Side-chain choices for a nanobody against a DUF72 protein

The binder, a nanobody, covers a largely helical surface of a DUF72 domain-containing protein from Mesorhizobium, where hydrophobic side chains lie among charged ones. All structures and binding changes described here are computed predictions, not experimental observations.

Target sequence: MEKHRCFVGTAGWGIPSRYKDLFPGSGAHLERYSGRLAGVEINSSFYKPHRRETYERWTHSVPEDFRFCVKVPRAVTHEHRLADCEDLIGAFLGQAGGLGRKLAVLLVQLPPSLSFEPRVTEEFFGLLRKQTGSKIACEPRHASWFEQDADALLTGFRVARVAADPARVPAAATPSGWPGLVYFRLHGAPRIYYSDYDTDSLIAIRQRLDAASAAGAEVWCIFDNTVKGHALGNALAIDVMAPQITFNSRNARPSATRLYPNAAQSTVR

Starting nanobody: EVQLVESGGGLVQAGGSLRLSCVASGITIGNRGMAWYRQPPGNERDWVATILLDKLMYADSVKGRFTVSRDNAKNTLYLQMNSLEPEDTATYYCWDQYSRIWGQGTLVTVSS

Here is the predicted structure of the unmutated complex.
Amino acid sequence: MEKHRCFVGTAGWGIPSRYKDLFPGSGAHLERYSGRLAGVEINSSFYKPHRRETYERWTHSVPEDFRFCVKVPRAVTHEHRLADCEDLIGAFLGQAGGLGRKLAVLLVQLPPSLSFEPRVTEEFFGLLRKQTGSKIACEPRHASWFEQDADALLTGFRVARVAADPARVPAAATPSGWPGLVYFRLHGAPRIYYSDYDTDSLIAIRQRLDAASAAGAEVWCIFDNTVKGHALGNALAIDVMAPQITFNSRNARPSATRLYPNAAQSTVR
Amino acid sequence: EVQLVESGGGLVQAGGSLRLSCVASGITIGNRGMAWYRQPPGNERDWVATILLDKLMYADSVKGRFTVSRDNAKNTLYLQMNSLEPEDTATYYCWDQYSRIWGQGTLVTVSS
Repeated sequence: MEKHRCFVGTAGWGIPSRYKDLFPGSGAHLERYSGRLAGVEINSSFYKPHRRETYERWTHSVPEDFRFCVKVPRAVTHEHRLADCEDLIGAFLGQAGGLGRKLAVLLVQLPPSLSFEPRVTEEFFGLLRKQTGSKIACEPRHASWFEQDADALLTGFRVARVAADPARVPAAATPSGWPGLVYFRLHGAPRIYYSDYDTDSLIAIRQRLDAASAAGAEVWCIFDNTVKGHALGNALAIDVMAPQITFNSRNARPSATRLYPNAAQSTVR
Repeated sequence: EVQLVESGGGLVQAGGSLRLSCVASGITIGNRGMAWYRQPPGNERDWVATILLDKLMYADSVKGRFTVSRDNAKNTLYLQMNSLEPEDTATYYCWDQYSRIWGQGTLVTVSS
């Protein structure tokens, strides 16, 4: 029986100097990152477009089993507020499509000021579903999205609702929407973007990942507490605690001769 | 070739202590993420303890009773197990995050 996949990673792939020895090699940060973690959330796409060639270069620099989440541009979520997005989405998907089969998830993070508008939301996710088969995670931040009608609409479009920490309302801490994807975004608490998650918090997070995987979901756990460089260490800690829930062909009993830097095995392209 | 060899298992009475060792060869363990797991008879492997840089992390079932440590001069990871309970009976495995290699395991049996 194939186990459901759990992708643990960070927003972006920067390697702070204190972790450099944990990511050996002479390659670029993404290449080195992908040697230890199997997923990453691309957030730079939120702030500026990337050419398709850039996405192609990224996908070619990582192993075959590596997966990307790509954050939908700020122009879509924050400037247009989900309205009149056909051209913007078309351009974005034309660019991010360069990731090919390694594009796993699109992240739609909404501004805190964007209230749930059923018609706008229905048109937006309808448009998105017509143009992509990728999994979609939505992170709303206005309280109105945490009511039954918003949740039903997301589920109907096969959109997962992100479980966020810290949560702006209590319900935001819990995953919901389409149950085939469970997406955790961990921004750091008590000091958002800064705080290091302590051991008890990491154990509790691991338990939630285990439960979601056992329920049959594909699971993503993304640490966004990057300002002081803690995200990468937190992701590595979860990875060490959870190898039995995440694995592809290189789990449990890999070949003993496949230690770094020998890249002759299935993880080399 | 990377190898991890566990030792120190055995039969012990409830309330007793054991110290497990995991000797690494083919790598320098340094500050790498390393962990202890255990597999009770007829069950899956469960996470026990992790050492990563300066962080020590423990499963709730062993917190306060078990201590993970390493000695870089001997290239060895340790698990000190105190106040052992029959539920701690398992084969104990060492895991290296970098190489993703398991050791062969060492059996711990705790009798009541």

Numbering is sequential along each chain, not by antibody convention. Initially, the binder's framework residues Tyr37 and Trp47 meet the target around Met241, CDR2 stretches from target Tyr19 to Asp196, and CDR3 lies by target Arg36 and Asp239. Each candidate makes replacements in the current lead, the best binder so far.

1. Alanine goes in place of Lys55 in CDR2, and aspartate in place of Ser99 in CDR3. Lys55 forms a salt bridge with target Asp196 and hydrogen-bonds to the Tyr197 backbone; Ser99 grazes target Pro254. Predicted binding is much weaker. No reliable pose emerges, and the lost salt bridge is one plausible cause.

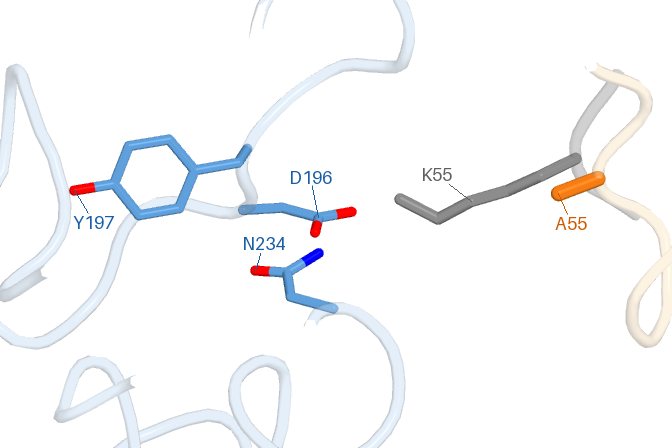
Alanine (orange) in place of Lys55 (gray), with target Asp196, Tyr197 and Asn234 in blue. These views use one predicted model apiece and draw its polar contacts as dashes; the text counts only contacts that most of the models share.

2. This candidate has tyrosine in place of both Leu53, which rests against target Tyr19 and Leu22, and Ile101, a CDR3 residue without a steady contact. It is disfavored by the calculation. Tyr53 keeps the same partners and Tyr101 reaches target Asn251, so the contacts do not explain the decline.

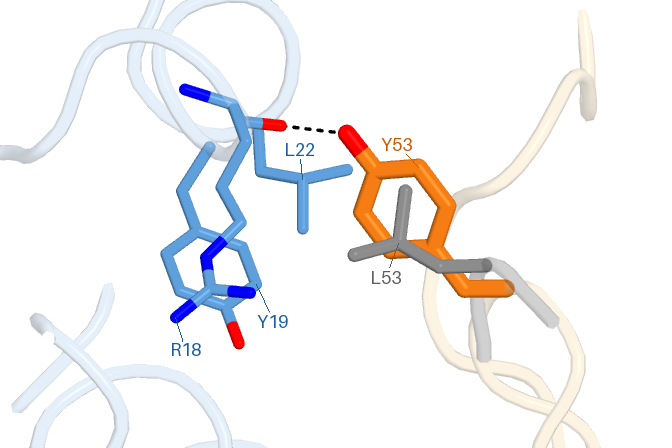
Tyrosine in place of Leu53, with target Arg18, Tyr19 and Leu22.

3. Methionine goes in place of Ala35, a CDR1 residue brushing target Val240, and proline in place of Leu52, which lies against target Leu236 and Ala237. The modelled interface deteriorates sharply, leaving no dependable pose. Proline may distort CDR2, or methionine may crowd the interface.

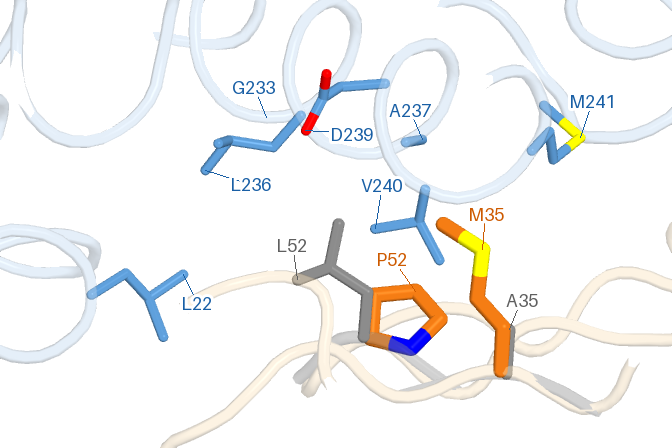
Proline in place of Leu52 and methionine in place of Ala35, overlaid on the earlier pose with target Leu236, Ala237 and Val240.

4. Arginine stands in place of Lys55, the partner of target Asp196, and asparagine in place of Tyr98, which contacts target Pro24 and Arg36. Predicted binding is stronger, making this the current lead. In a shifted pose, Arg55 retains lysine's bonds and reaches target Leu202, while Asn98 hydrogen-bonds to target Arg36. Either could account for the gain.

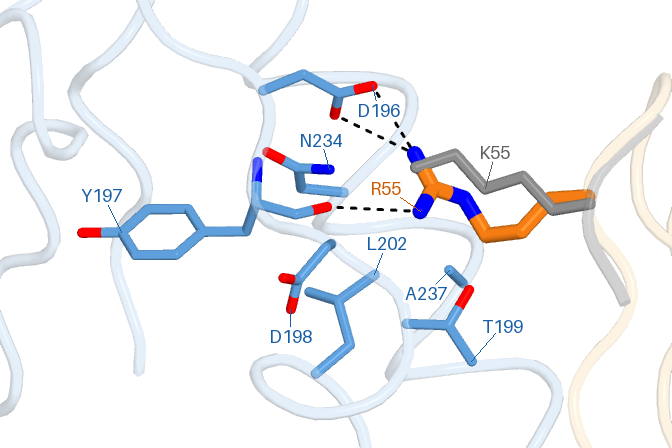
Arginine in place of Lys55, with target Asp196, Tyr197 and Leu202.

5. Next come valine in place of Gly33, which skims target Val240 from CDR1, and asparagine in place of Ser99, now without a steady partner. Predicted binding is essentially unchanged, and the current lead stays. Val33 nestles against target Leu22 and Val240, but binder Arg55, Trp95 and Gln97 lose contacts, perhaps cancelling the benefit.

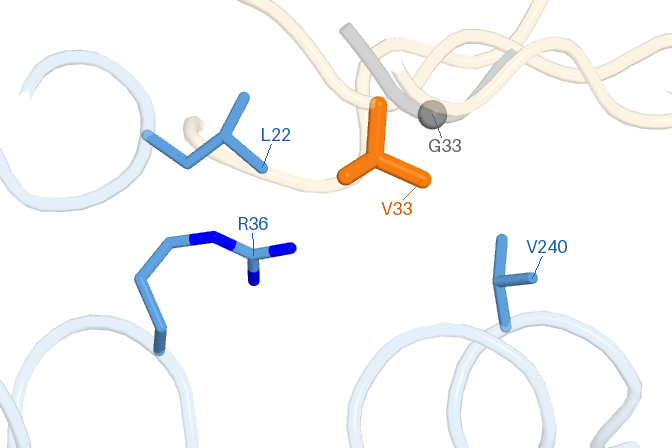
Valine in place of Gly33, with target Leu22, Arg36 and Val240.

6. CDR2 receives proline in place of Leu52, serine in place of Leu56 and phenylalanine in place of Tyr58. Leu52 covers target Leu236 and Ala237; the others graze target Thr199 and Ile203, respectively. Predicted binding is greatly reduced. Again no pose is reliable, casting suspicion on the recurring proline, which restricts the backbone.

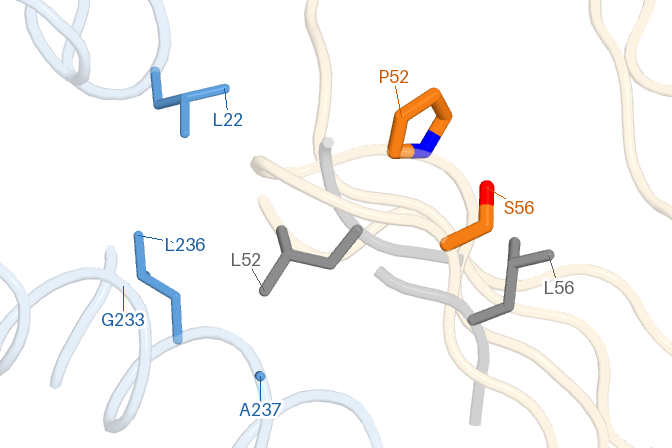
Proline in place of Leu52 and serine in place of Leu56, with target Leu236 and Ala237.

7. This candidate carries lysine in place of Asn31, serine in place of Arg32 and asparagine in place of Ser99. The old CDR1 residues brush target Leu22, while Ser99 has no regular partner. The modelled interface improves, and all three replacements enter the current lead. Lys31 meets target Asp21, and binder Leu52 gains target Leu22. A positive charge near Asp21 may help, though its effect is not isolated.

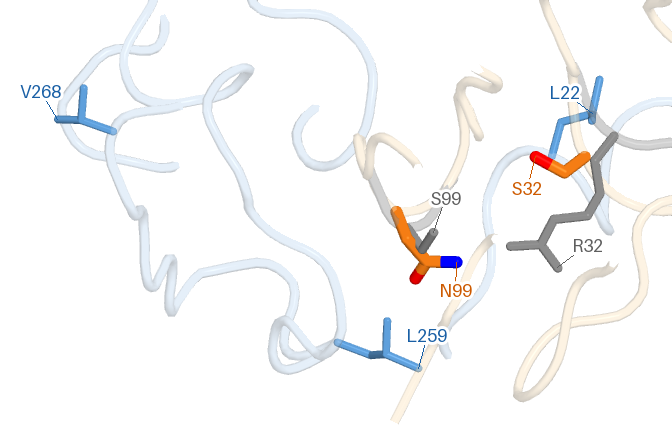
Asparagine in place of Ser99 and serine in place of Arg32, with target Leu22, Leu259 and Val268.

8. Tryptophan goes in place of Gln97, and threonine in place of the unengaged Ile101. From CDR3, Gln97 hydrogen-bonds to target Asp239 and the Leu236 backbone, and touches Val240. The calculation strongly disfavors the pair. Trp97 keeps the Asp239 bond and packs broadly but loses the backbone bond; its ring may be too bulky here.

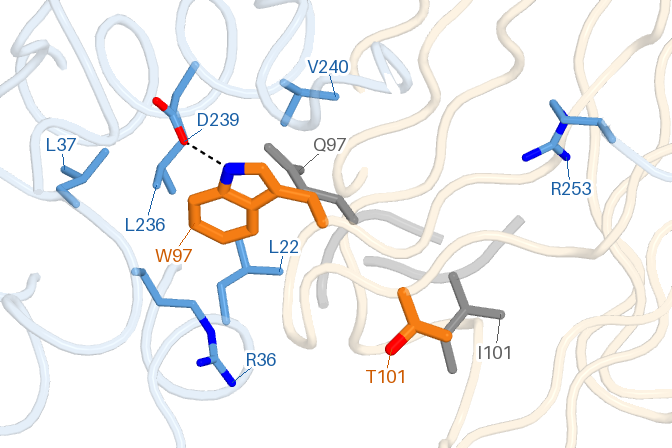
Tryptophan in place of Gln97 and threonine in place of Ile101, with target Arg36, Leu236 and Asp239.

9. CDR2 takes isoleucine in place of Leu52, leucine in place of Arg55 and isoleucine in place of Tyr58. Leu52 contacts target Leu22, Leu236 and Ala237, Arg55 pairs with target Asp196, and Tyr58 skims target Ile203. Predicted binding is far weaker. Ile52 loses Ala237, and Leu55 cannot make arginine's polar bonds, probably the larger cost.

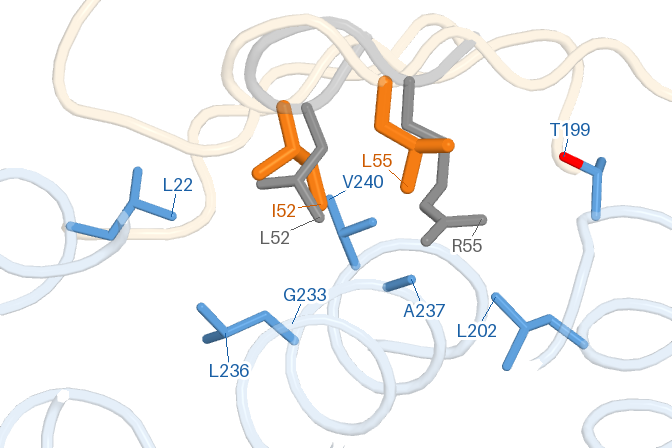
Isoleucine in place of Leu52 and leucine in place of Arg55, with target Leu22, Leu236 and Ala237.

10. Here we have leucine in place of Ser32, threonine in place of Tyr58 and lysine in place of Arg100. Ser32 and Tyr58 touch the target only lightly, whereas Arg100 bonds to the target's Arg36 backbone and forms a salt bridge with Asp239. The modelled interface deteriorates badly. Lys100 keeps neither interaction, suggesting that arginine's broad guanidinium group spans these partners better.

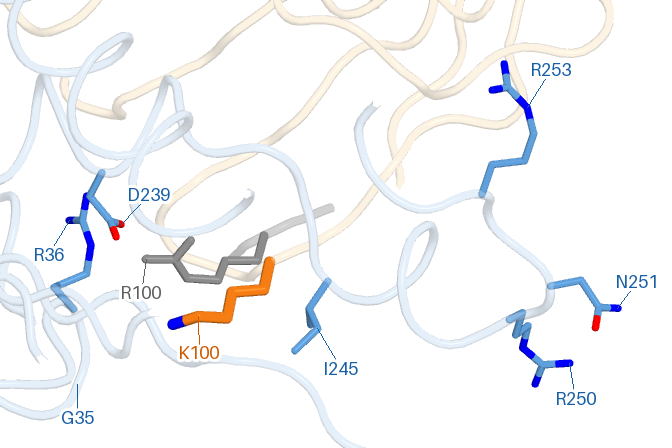
Lysine in place of Arg100, with target Gly35, Arg36 and Asp239.

11. Aspartate goes in place of Gln97, a partner of target Asp239, and glutamine in place of Asn98, now hydrogen-bonded to target Asp21 and Arg36. Predicted binding is sharply reduced. Asp97 gains a salt bridge with Arg36 but sits near Asp239, where repulsion is likely. Gln98 also loses asparagine's hydrogen bonds.

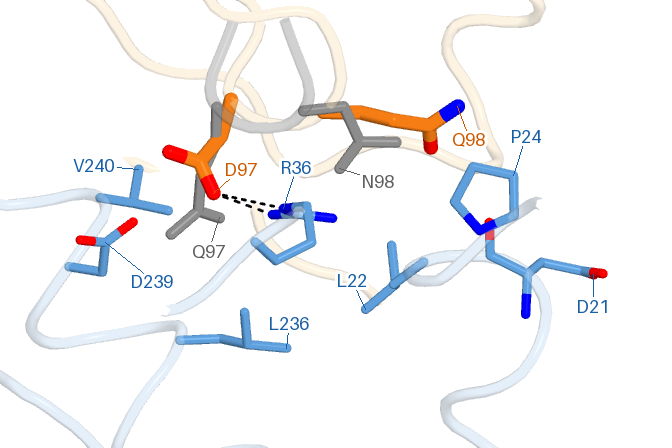
Aspartate in place of Gln97 and glutamine in place of Asn98, with target Asp21, Arg36 and Asp239.

12. Phenylalanine stands in place of Leu53, beside target Tyr19 and Leu22, and leucine in place of Asn99, which grazes target Arg253. Predicted binding is weaker. Phe53 keeps its neighbors, but binder Leu52 slips off target Leu22. Together with candidate 2, this hints that aromatic rings fit position 53 less well than leucine.

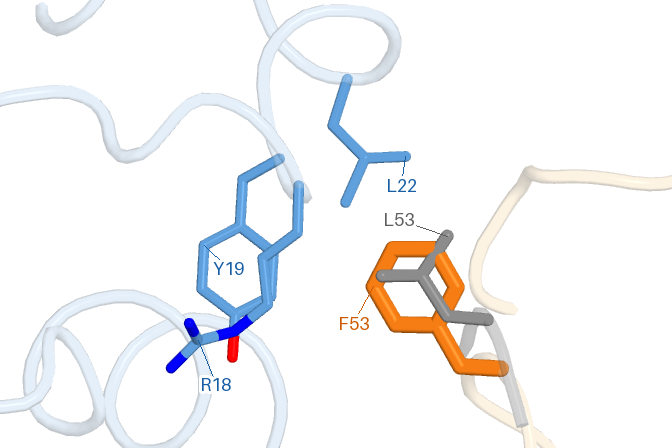
Phenylalanine in place of Leu53, with target Arg18, Tyr19 and Leu22.

13. CDR3 receives asparagine in place of Gln97, glutamine in place of Asn98 and lysine in place of Arg100, all within the polar network around target Arg36 and Asp239. This candidate is heavily disfavored by the calculation. Asn97 and Gln98 lose backbone hydrogen bonds. Lys100 retains arginine's bonds this time, but its charge lies close to target Arg36 and may be repelled.

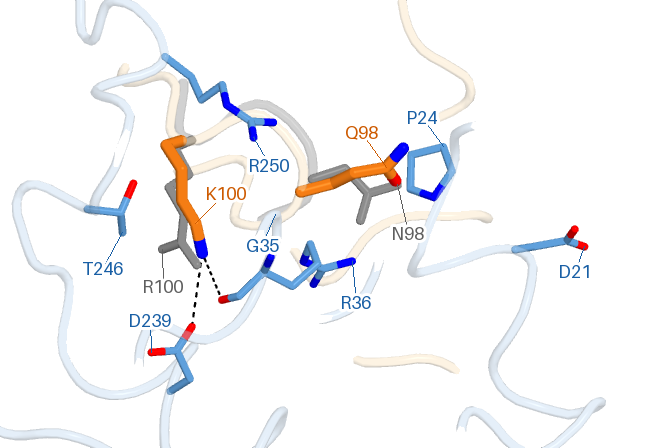
Lysine in place of Arg100 and glutamine in place of Asn98, with target Pro24, Arg36 and Asp239.

14. Threonine goes in place of Arg55, which engages target Asp196, Tyr197 and Leu202, and methionine in place of the unpartnered Ile101. The modelled interface deteriorates greatly. Met101 finds target Gln265, but Thr55 holds no lasting contact, again suggesting that position 55 needs length and positive charge.

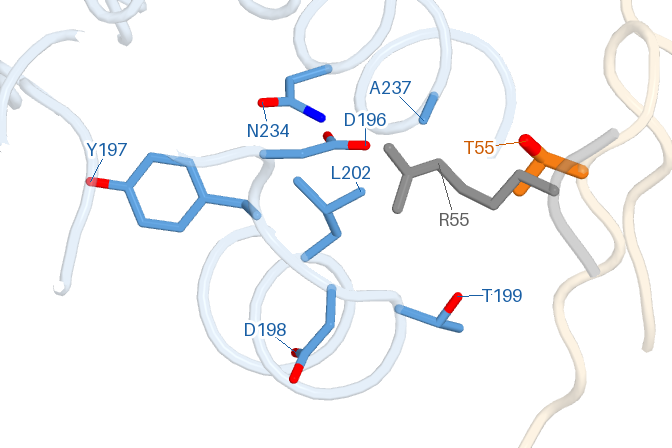
Threonine in place of Arg55, with target Asp196, Tyr197 and Leu202.

15. This candidate has arginine in place of Lys31, glycine in place of Asn98 and arginine in place of Asn99. Lys31 touches target Asp21, Asn98 bonds to target Asp21 and Arg36, and Asn99 brushes target Arg253. Predicted binding is about the same, so the current lead remains. Arg31 forms a salt bridge with Asp21, possibly offsetting the bonds lost at position 98.

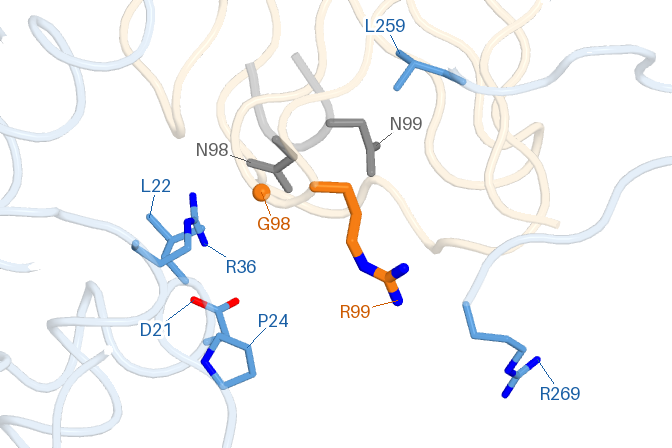
Glycine in place of Asn98 and arginine in place of Asn99, with target Asp21, Pro24 and Arg36.

16. Valine goes in place of Gly33, now skimming target Leu22, and asparagine in place of Gln97, which contacts target Leu236, Asp239 and Val240. Predicted binding is improved, and both are kept. As the pose shifts, Val33 settles against target Leu22 and Val240, while Asn97 retains Asp239 and Val240. The shorter amide may accommodate valine's added bulk, though neither replacement is tested alone.

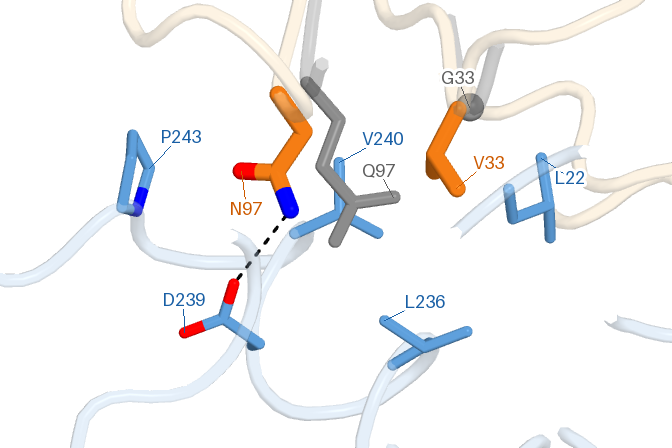
Asparagine in place of Gln97 and valine in place of Gly33, with target Leu22, Asp239 and Val240.

Candidate 16 is the best overall, with much stronger predicted binding than the start. It carries the new residues Lys31, Ser32, Val33, Arg55, Asn97, Asn98 and Asn99.

Final nanobody: EVQLVESGGGLVQAGGSLRLSCVASGITIGKSVMAWYRQPPGNERDWVATILLDRLMYADSVKGRFTVSRDNAKNTLYLQMNSLEPEDTATYYCWDNNNRIWGQGTLVTVSS

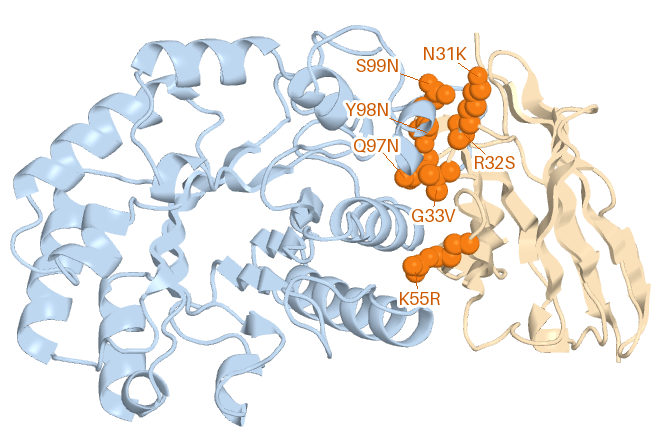
The final complex, with the target pale blue, the binder pale orange and side chains differing from the start as orange spheres.

For this target, the predictions favor a hydrophobic center flanked by polar anchors. Aliphatic side chains at binder positions 33, 52 and 53 cover target Tyr19, Leu22, Leu236, Ala237 and Val240. Binder Tyr37, Trp47, Thr50, Met57, Lys63 and Trp95 also support the modelled interface, but are never varied.

The favored anchors are a long, positive side chain at 55 for target Asp196, and arginine at 100 for target Asp239 and the Arg36 backbone. A neutral amide suits 97, asparagine suits 98, and a positive residue at 31 complements target Asp21. Disfavored candidates carry proline at 52, aromatics at 53, uncharged residues at 55, tryptophan or aspartate at 97, glutamine at 98, or lysine at 100. These are the choices to avoid, although each is inferred from replacements made in combination.